Shaping a nanobody against a GntR family regulator

The target is a GntR family transcriptional regulator from Anaerotignum faecicola, or possibly one domain of it. Its binding site combines an extended strand, whose backbone is open to hydrogen bonding, with a neighboring helical surface of nonpolar and polar side chains. All structures and binding effects described here are computed predictions, not experimental findings.

Target sequence: MAKNELDLQMEDYQYLPLRDVVFRTLRQAILRGELKPGERLMEIRLANQLGVSRTPIREAIRMLELDGLVIMVPRKGAQVARSRKKI

Starting nanobody: QVQLVESGGGLVQAGGSLRLSCAASGSIFNIFAQGWYRQAPGKQRELVAVIFSTGFTQYADSVEGRSTISSDNAKNTVYLQLSSLKPEDTAVYYCNAEEFPEDDPDLVIYYWGQGTQVTVSS

Folding the sequences together gives this model.
């Protein structure tokens, strides 16, 4: 890391990974119950709703699986986990 | 570059309503989302509402049913209508805009306003 600090004049903005923004958006929807337990996460539909490509959607779904909010079901894909809803 | 300016805050009695406005003074070419956040004294900043460029919206549970976010792209302005206000809604309200940068499709640029105070008295 030859240049470890940004010394440009960065004022009222910041950069965030798109996958992190998508992840937080989907996590919010799950925690609020907009995406219900057992509901399939349809990548193309979610991509269209958020105005993004499928890649950040897939990345976000993987992050949700790692957090236990989503499970991967054979032949059906990703679904909102059922066992977590009571917490 | 882009500057966001909130307005419409102030002192209001519980049960009342406010409309917050967020005007952008620069060009945002590839809007991903525009939103409102708030921060009460001693608390972390929290999402209130977000509207995506597709028209899809999300709201925090604390304001669900009492808030509406909308955008007027012709005026570069985003609105947050709050009704049935409670003392718990007292906070500084920040607007933000989120943009796809031209040179990196894997990033989002967040722009923040300076905030407008909303105070709800009982």
């Amino acid at each position: 890391m030859a240049k470890n600090e940004l010394d440009l004049q960065m004022e009222d903005y910041q950069y965030l990974p798109l996958r992190d923004v998508v992840f937080r958006t989907l996590r919010q929807a799950i925690l609020r119950g907009e995406l219900k337990p057992g509901e399939r996460l349809m990548e193309i539909r979610l991509a269209n709703q958020l105005g993004v490509s499928r890649t950040p959607i897939r990345e976000a779904i993987r992050m949700l699986e790692l957090d236990g909010l989503v499970i991967m079901v054979p032949r059906k894909g990703a679904q909102v986990a059922r066992s977590r809803k009571k917490i | 570059q882009v500057q966001l300016v909130e307005s419409g805050g102030g002192l209001v009695q519980a049960g009342g309503s406010l409309r917050l406005s967020c005007a952008a003074s620069g060009s945002i070419f590839n809007i991903f989302a525009q939103g409102w956040y708030r921060q009460a004294p001693g608390k972390q900043r929290e999402l209130v509402a977000v509207i995506f460029s597709t028209g899809f919206t999300q709201y925090a549970d604390s304001v669900e049913g009492r808030s509406t976010i909308s955008s007027d792209n012709a005026k570069n302005t985003v609105y947050l209508q709050l009704s049935s206000l409670k003392p718990e809604d007292t906070a500084v309200y920040y607007c933000n805009a989120e943009e796809f940068p031209e040179d990196d499709p894997d990033l989002v640029i967040y722009y923040w306003g300076q905030g407008t105070q909303v105070t709800v008295s009982s």

Residues are numbered sequentially along each chain, not by an antibody scheme. In the starting model, the binder's CDR3 loop runs alongside target Y13 to L18. CDR1 meets a nonpolar patch formed by target L18, V21, L50 and V52, while CDR2 and the nearby framework reach target T25, R32, Q49 and L50.

Candidate 1 changes F to L at position 32, L to G at position 107 and V to F at position 108. Binder F32 sits on the nonpolar patch and L107 on target Y15, while V108 pairs its backbone with target L16 and touches L18 and V21. Given these substitutions, the variant is expected to fall short of the starting design in binding. It has no reliable pose, so lost packing and crowding at position 108 are only possible explanations.

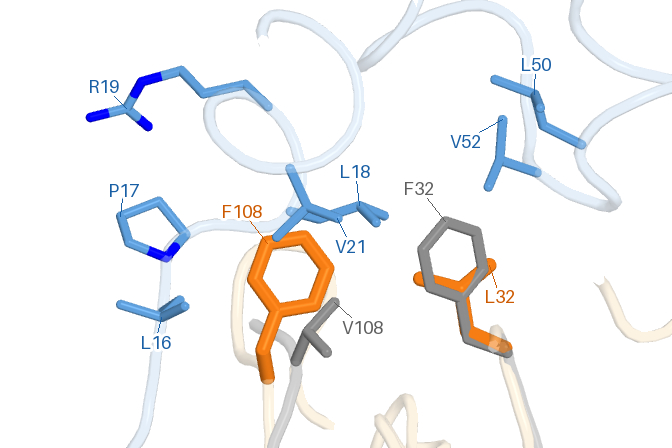
V to F at position 108 and F to L at position 32, laid onto the earlier pose, with old side chains gray, new ones orange and target residues, including L16, L18 and V21, blue. Here and below, any dashes link polar atoms that lie close in one sampled model; the discussion ignores those that don't recur across predictions.

Candidate 2 changes Y to L at position 59, in CDR2, and P to E at position 105, in CDR3. The backbone of Y59 hydrogen bonds to target R32, and P105 grazes target L18. Engineered into the starting design, the pair is predicted to loosen binding. The model cannot place this variant with confidence, though the rigid proline may have helped shape the loop.

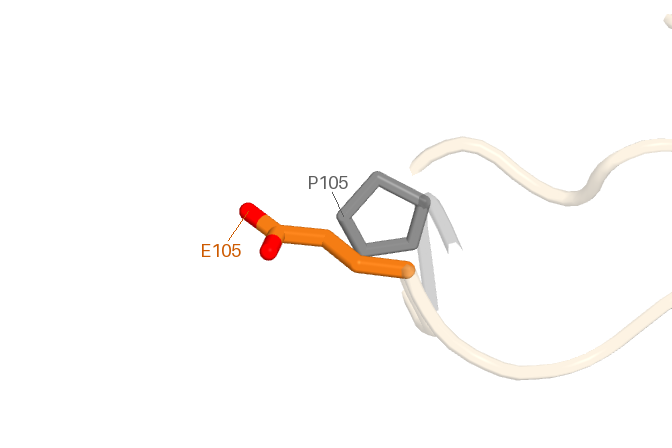
P to E at position 105, laid onto the earlier pose, with no target residue near enough to draw.

Candidate 3 changes F to I at position 32 and T to Y at position 54. F32 covers the nonpolar patch, while T54, in CDR2, rests against target Q49 and hydrogen bonds to its backbone. Introducing both lowers predicted affinity. No dependable pose emerges, and either change of shape could be responsible.

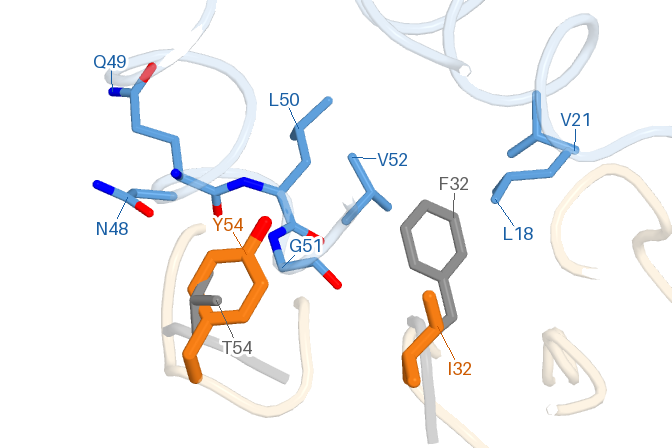
T to Y at position 54 and F to I at position 32, laid onto the earlier pose near target V21, Q49 and L50.

Candidate 4 changes F to L at position 32, on the nonpolar patch, and L to D at position 107, against target Y15. With these substitutions, the variant is expected to bind less well than the starting design. Its contacts are uncertain, but a short, charged aspartate is plausibly a poor partner for the face of an aromatic ring.

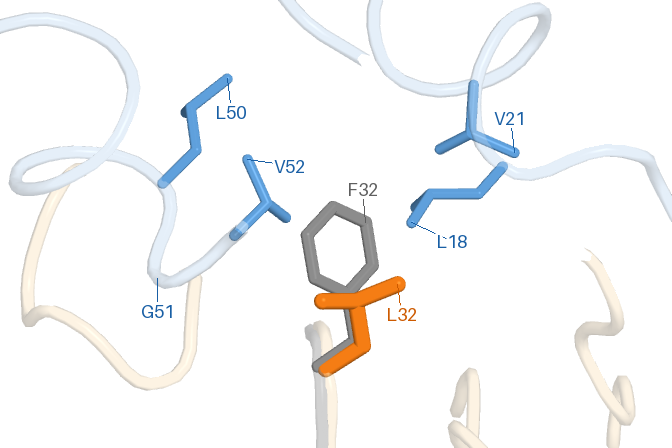
F to L at position 32, laid onto the earlier pose near target L18, V21, L50 and V52.

Candidate 5 changes T to S at position 54, L to E at position 107 and I to V at position 109. T54 bonds to target Q49, L107 touches target Y15, and I109 lies against target Y13 and Y15. Built into the starting design, the three loosen modelled binding. There is no trustworthy pose, although each substitution gives up nonpolar surface, which may matter.

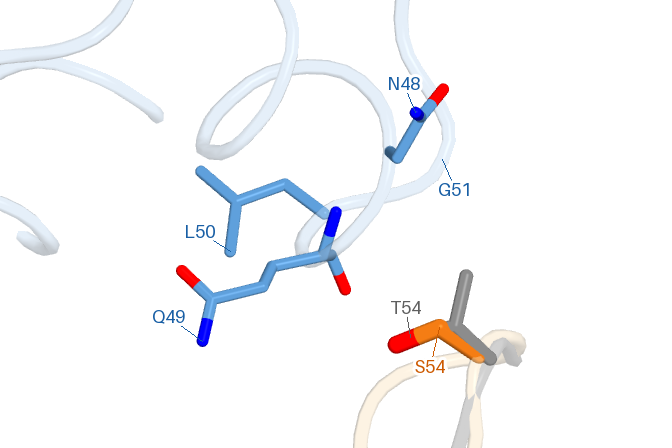
T to S at position 54, laid onto the earlier pose beside target N48 to G51.

Candidate 6 changes only L to M at position 107, where the leucine leans on target Y15. Introducing methionine raises predicted affinity, and this becomes the best design so far. M107 keeps the contact with target Y15 and extends to L16 and P17. Its longer, unbranched side chain probably follows the strand more closely than leucine can.

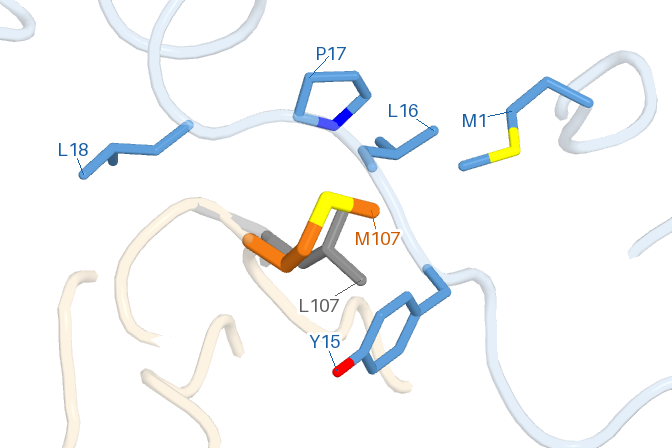
L to M at position 107, with target Y15, L16 and P17.

Candidate 7 changes F to S at position 32, whose ring now contacts target V21, L50 and V52. Given this substitution, the variant is expected to fall far short of the best design so far. The model finds no settled pose. A small polar side chain probably cannot cover this nonpolar surface.

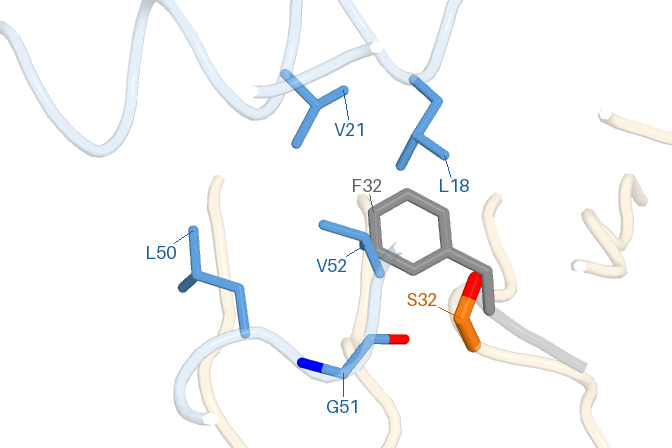
F to S at position 32, with target V21, L50 and V52.

Candidate 8 changes S to R at position 53, in CDR2, and Y to S at position 110, in CDR3. S53 has no lasting target contact, while Y110 pairs its backbone with target Q14 and lies against L16 and V21. Engineered into the best design so far, the pair tightens predicted binding, and both are carried forward. S110 keeps the backbone bond but loses the packing, and R53 makes no steady contact. The contacts do not explain the gain, but they suggest that the ring at position 110 is dispensable.

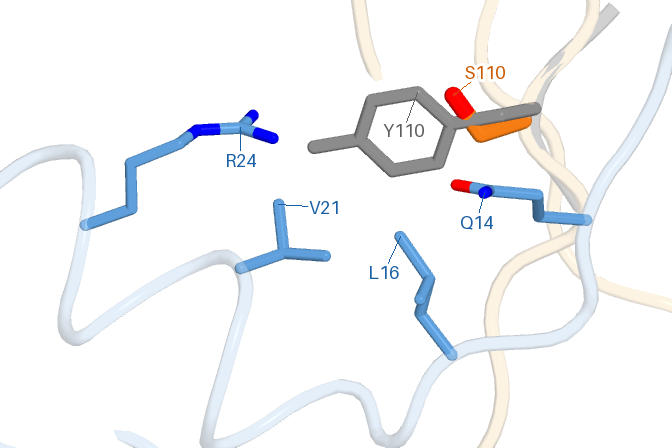
Y to S at position 110, with target Q14, L16, V21 and R24.

Candidate 9 changes F to P at position 32, again replacing the ring on target V21, L50 and V52. Introducing proline sharply lowers predicted affinity and leaves the pose unresolved. Proline has little reach and restricts the backbone, so it may both uncover the patch and distort CDR1.

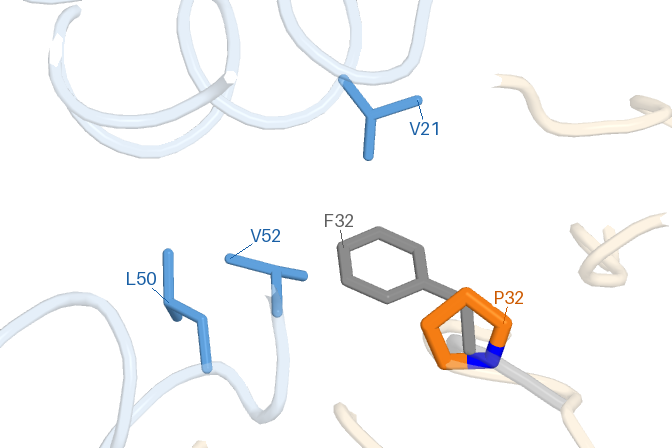
F to P at position 32, with target V21, L50 and V52.

Candidate 10 changes M to I at position 107, where methionine spans target Y15, L16 and P17. With isoleucine, the variant is expected to bind far more weakly than the best design so far. No reliable pose is available, but since both residues are nonpolar, shape is the likelier cause.

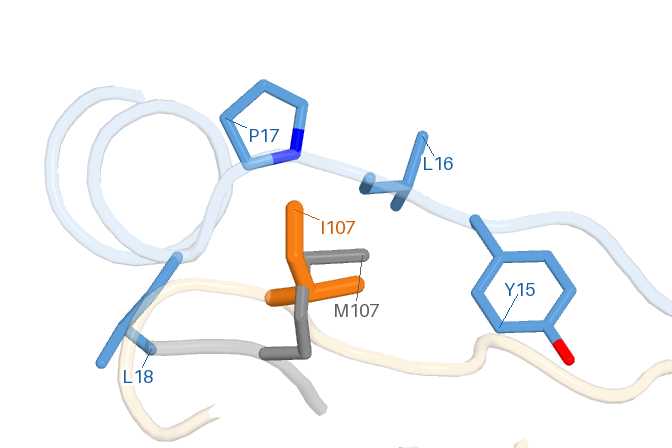
M to I at position 107, with target Y15 to L18.

Candidate 11 changes T to S at position 54 and D to Y at position 106. T54 hydrogen bonds to target Q49, and D106, in CDR3, pairs its backbone with target L18. Built into the best design so far, these substitutions greatly loosen modelled binding. Both bonds could survive in principle, and without a dependable pose the loss is unexplained.

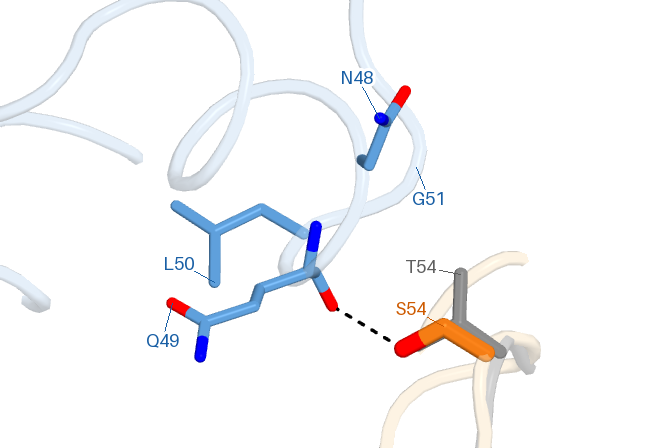
T to S at position 54, with target N48 to G51.

Candidate 12 changes A to L at position 33, in CDR1, and Q to L at position 58, in CDR2. A33 has no steady target contact, and Q58 only brushes target T25, A29 and E34. Introducing the two leucines raises predicted affinity, and both are kept. L58 settles against target T25, Q28 and A29, while L33 just reaches target V21. Leucine plausibly suits the nonpolar parts of this helix face better than glutamine does, although neither substitution is tested alone.

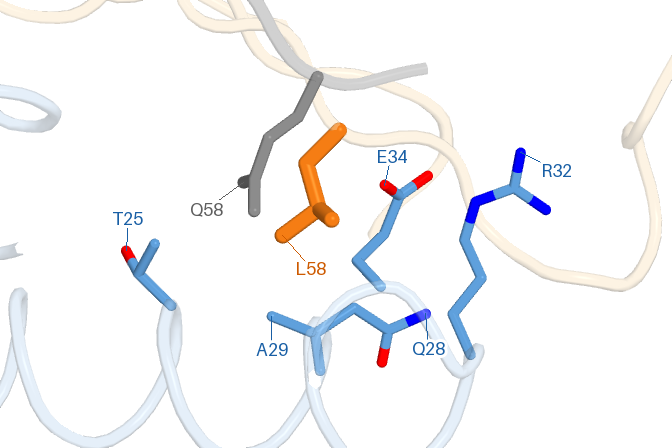
Q to L at position 58, with target T25, Q28 and A29.

Candidate 13 changes M to I at position 107 in this updated design, where methionine still touches target Y15, L16 and P17. Given the substitution, the variant is expected to fall short of the best design so far. This time the contacts can be read, and I107 touches only target Y15, as the original leucine did. That supports the idea that branched side chains lack the reach to follow the strand here.

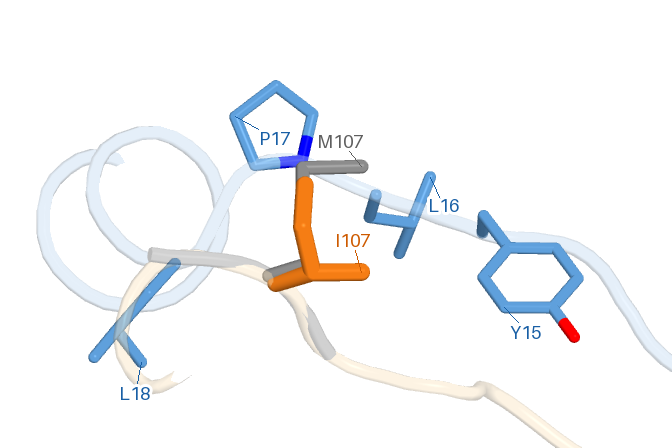
M to I at position 107, with target Y15, L16 and P17.

Candidate 14 changes T to W at position 54 and Y to K at position 59. T54 bonds to target Q49, and the backbone of Y59 to target R32. Engineered into the best design so far, the pair is predicted to weaken binding greatly. The pose is uncertain. Tryptophan may be too bulky, or lysine may be repelled by the positive charge of target R32.

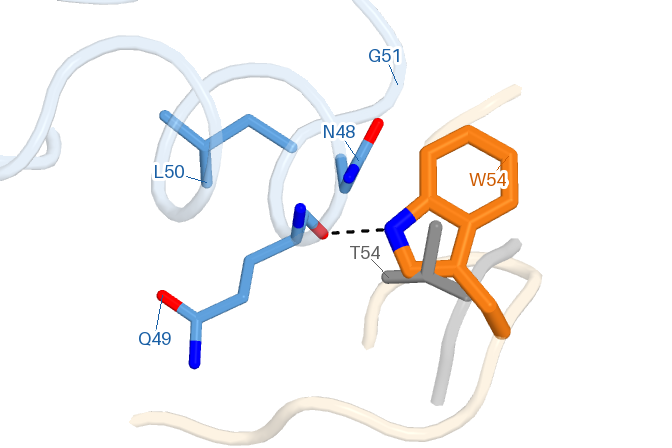
T to W at position 54, with target N48 to G51.

Candidate 15 changes L to Y at position 33 and F to Y at position 56. L33 grazes target V21, and F56, in CDR2, rests on target L50. Introducing both tyrosines lowers predicted affinity by a wide margin. Y33 contacts target L18 and V21, and Y56 adds target T25 and a hydrogen bond to E34. However, the pose shifts, bringing binder L47 onto target R24 and binder V50 and F52 onto target V21. Binder L58 leaves target A29, Y59 loses its bond to target R32, and binder E98 loses a salt bridge to target R24. The new contacts apparently fail to repay the disruption.

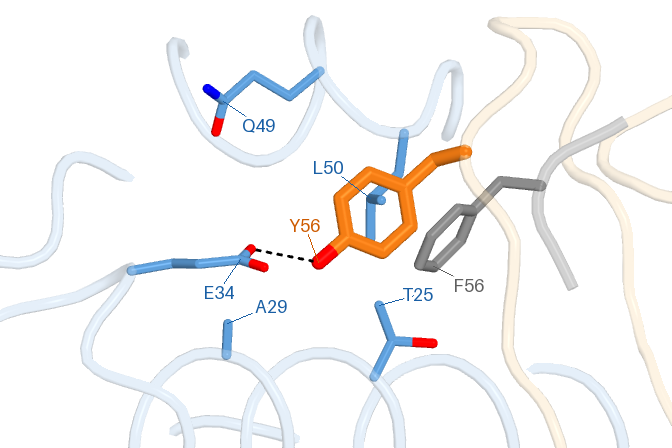
F to Y at position 56, with target T25, E34 and L50.

Candidate 16 changes F to Y at position 52, E to L at position 98 and E to A at position 102. Binder F52, in CDR2, lies on target T25 and L50. In CDR3, E98 forms the salt bridge with target R24, and E102 has no steady contact. Given these substitutions, the variant is expected to surpass the best design so far, and all three are carried forward. Y52 keeps its packing and adds a hydrogen bond to target T25, while L98 trades the salt bridge for contact with target V21. Elsewhere, binder Y59 gains a backbone bond to target Q28, and V108 leaves target V21. Both the added hydroxyl and the new nonpolar contact may help, but their effects cannot be separated.

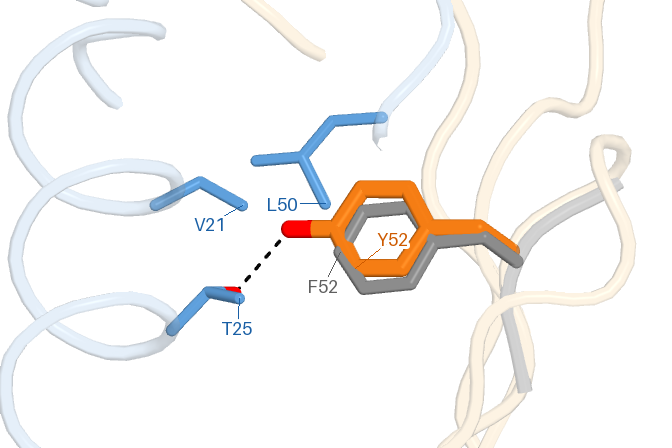
F to Y at position 52, with target V21, T25 and L50.

Candidate 17 changes T to V at position 54, P to R at position 101 and D to S at position 106. T54 bonds to target Q49, P101 in CDR3 brushes target Y15, and D106 pairs with target L18. Built into the best design so far, the set loosens predicted binding. R101 lies against target Y15 and S106 keeps the backbone pairing, but V54 moves to target L50 and G51, and Y59 loses its bond to target Q28. Valine lacks the hydroxyl to bond with target Q49, which may account for part of the loss.

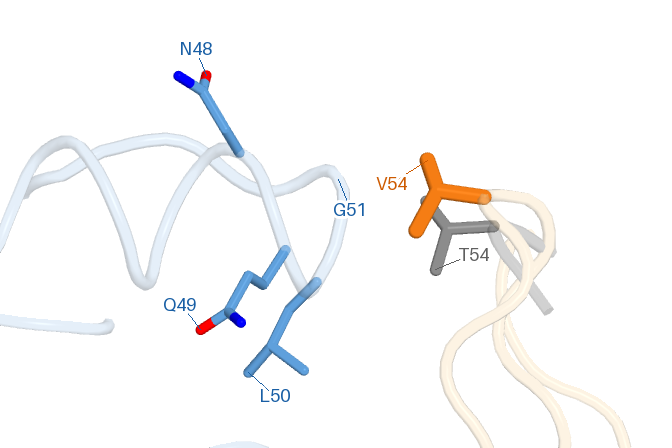
T to V at position 54, with target Q49, L50 and G51.

Candidate 18 changes F to L at position 32, where the ring now rests only on target L18. Introducing leucine keeps predicted affinity about the same, and the substitution is not adopted. L32 lightly touches target L18, V21, L50 and V52. Binder S110 gains contact with target L16, while F100 leaves target V52 and Y59 loses its bond to target Q28. Leucine seems to supply enough nonpolar bulk here, where serine and proline did not in earlier designs.

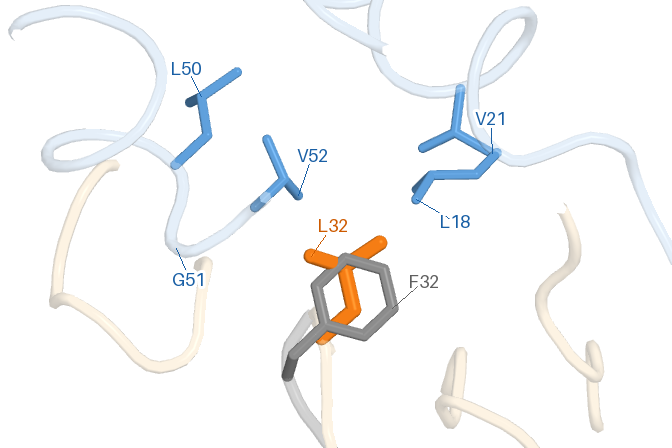
F to L at position 32, with target L18, V21, L50 and V52.

The best design overall is candidate 16, which has a confidently modelled interface and is predicted to bind far better than the start. Its new residues are L33, Y52, R53, L58, L98, A102, M107 and S110.

Final nanobody: QVQLVESGGGLVQAGGSLRLSCAASGSIFNIFLQGWYRQAPGKQRELVAVIYRTGFTLYADSVEGRSTISSDNAKNTVYLQLSSLKPEDTAVYYCNALEFPADDPDMVISYWGQGTQVTVSS

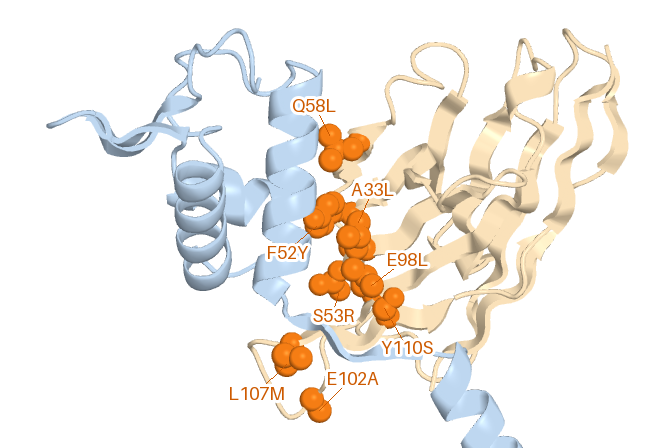
The whole final complex, with the target pale blue, the binder pale orange and side chains that differ from the start as orange spheres.

Along the target's strand, the predictions favor backbone pairing through binder positions 106, 108 and 110, with I109 and Y111 against target Y13. Position 107 does best with flexible, nonpolar methionine, while position 110 can be small. Over the nonpolar patch, they favor sizable hydrophobic side chains, namely F or L at position 32 alongside F56, L98 and F100. On the helices, the favored design uses Y52 to pack and hydrogen bond at target T25, L58 to cover the adjoining surface, and acidic D61 and E64 to pair with target R32.

The predictions argue against serine or proline at position 32, isoleucine at position 107, and tyrosines at positions 33 and 56 together. They also lean toward keeping T54 and Y59 and avoiding glycine or an acidic residue at position 107, although those substitutions are only ever tried alongside others.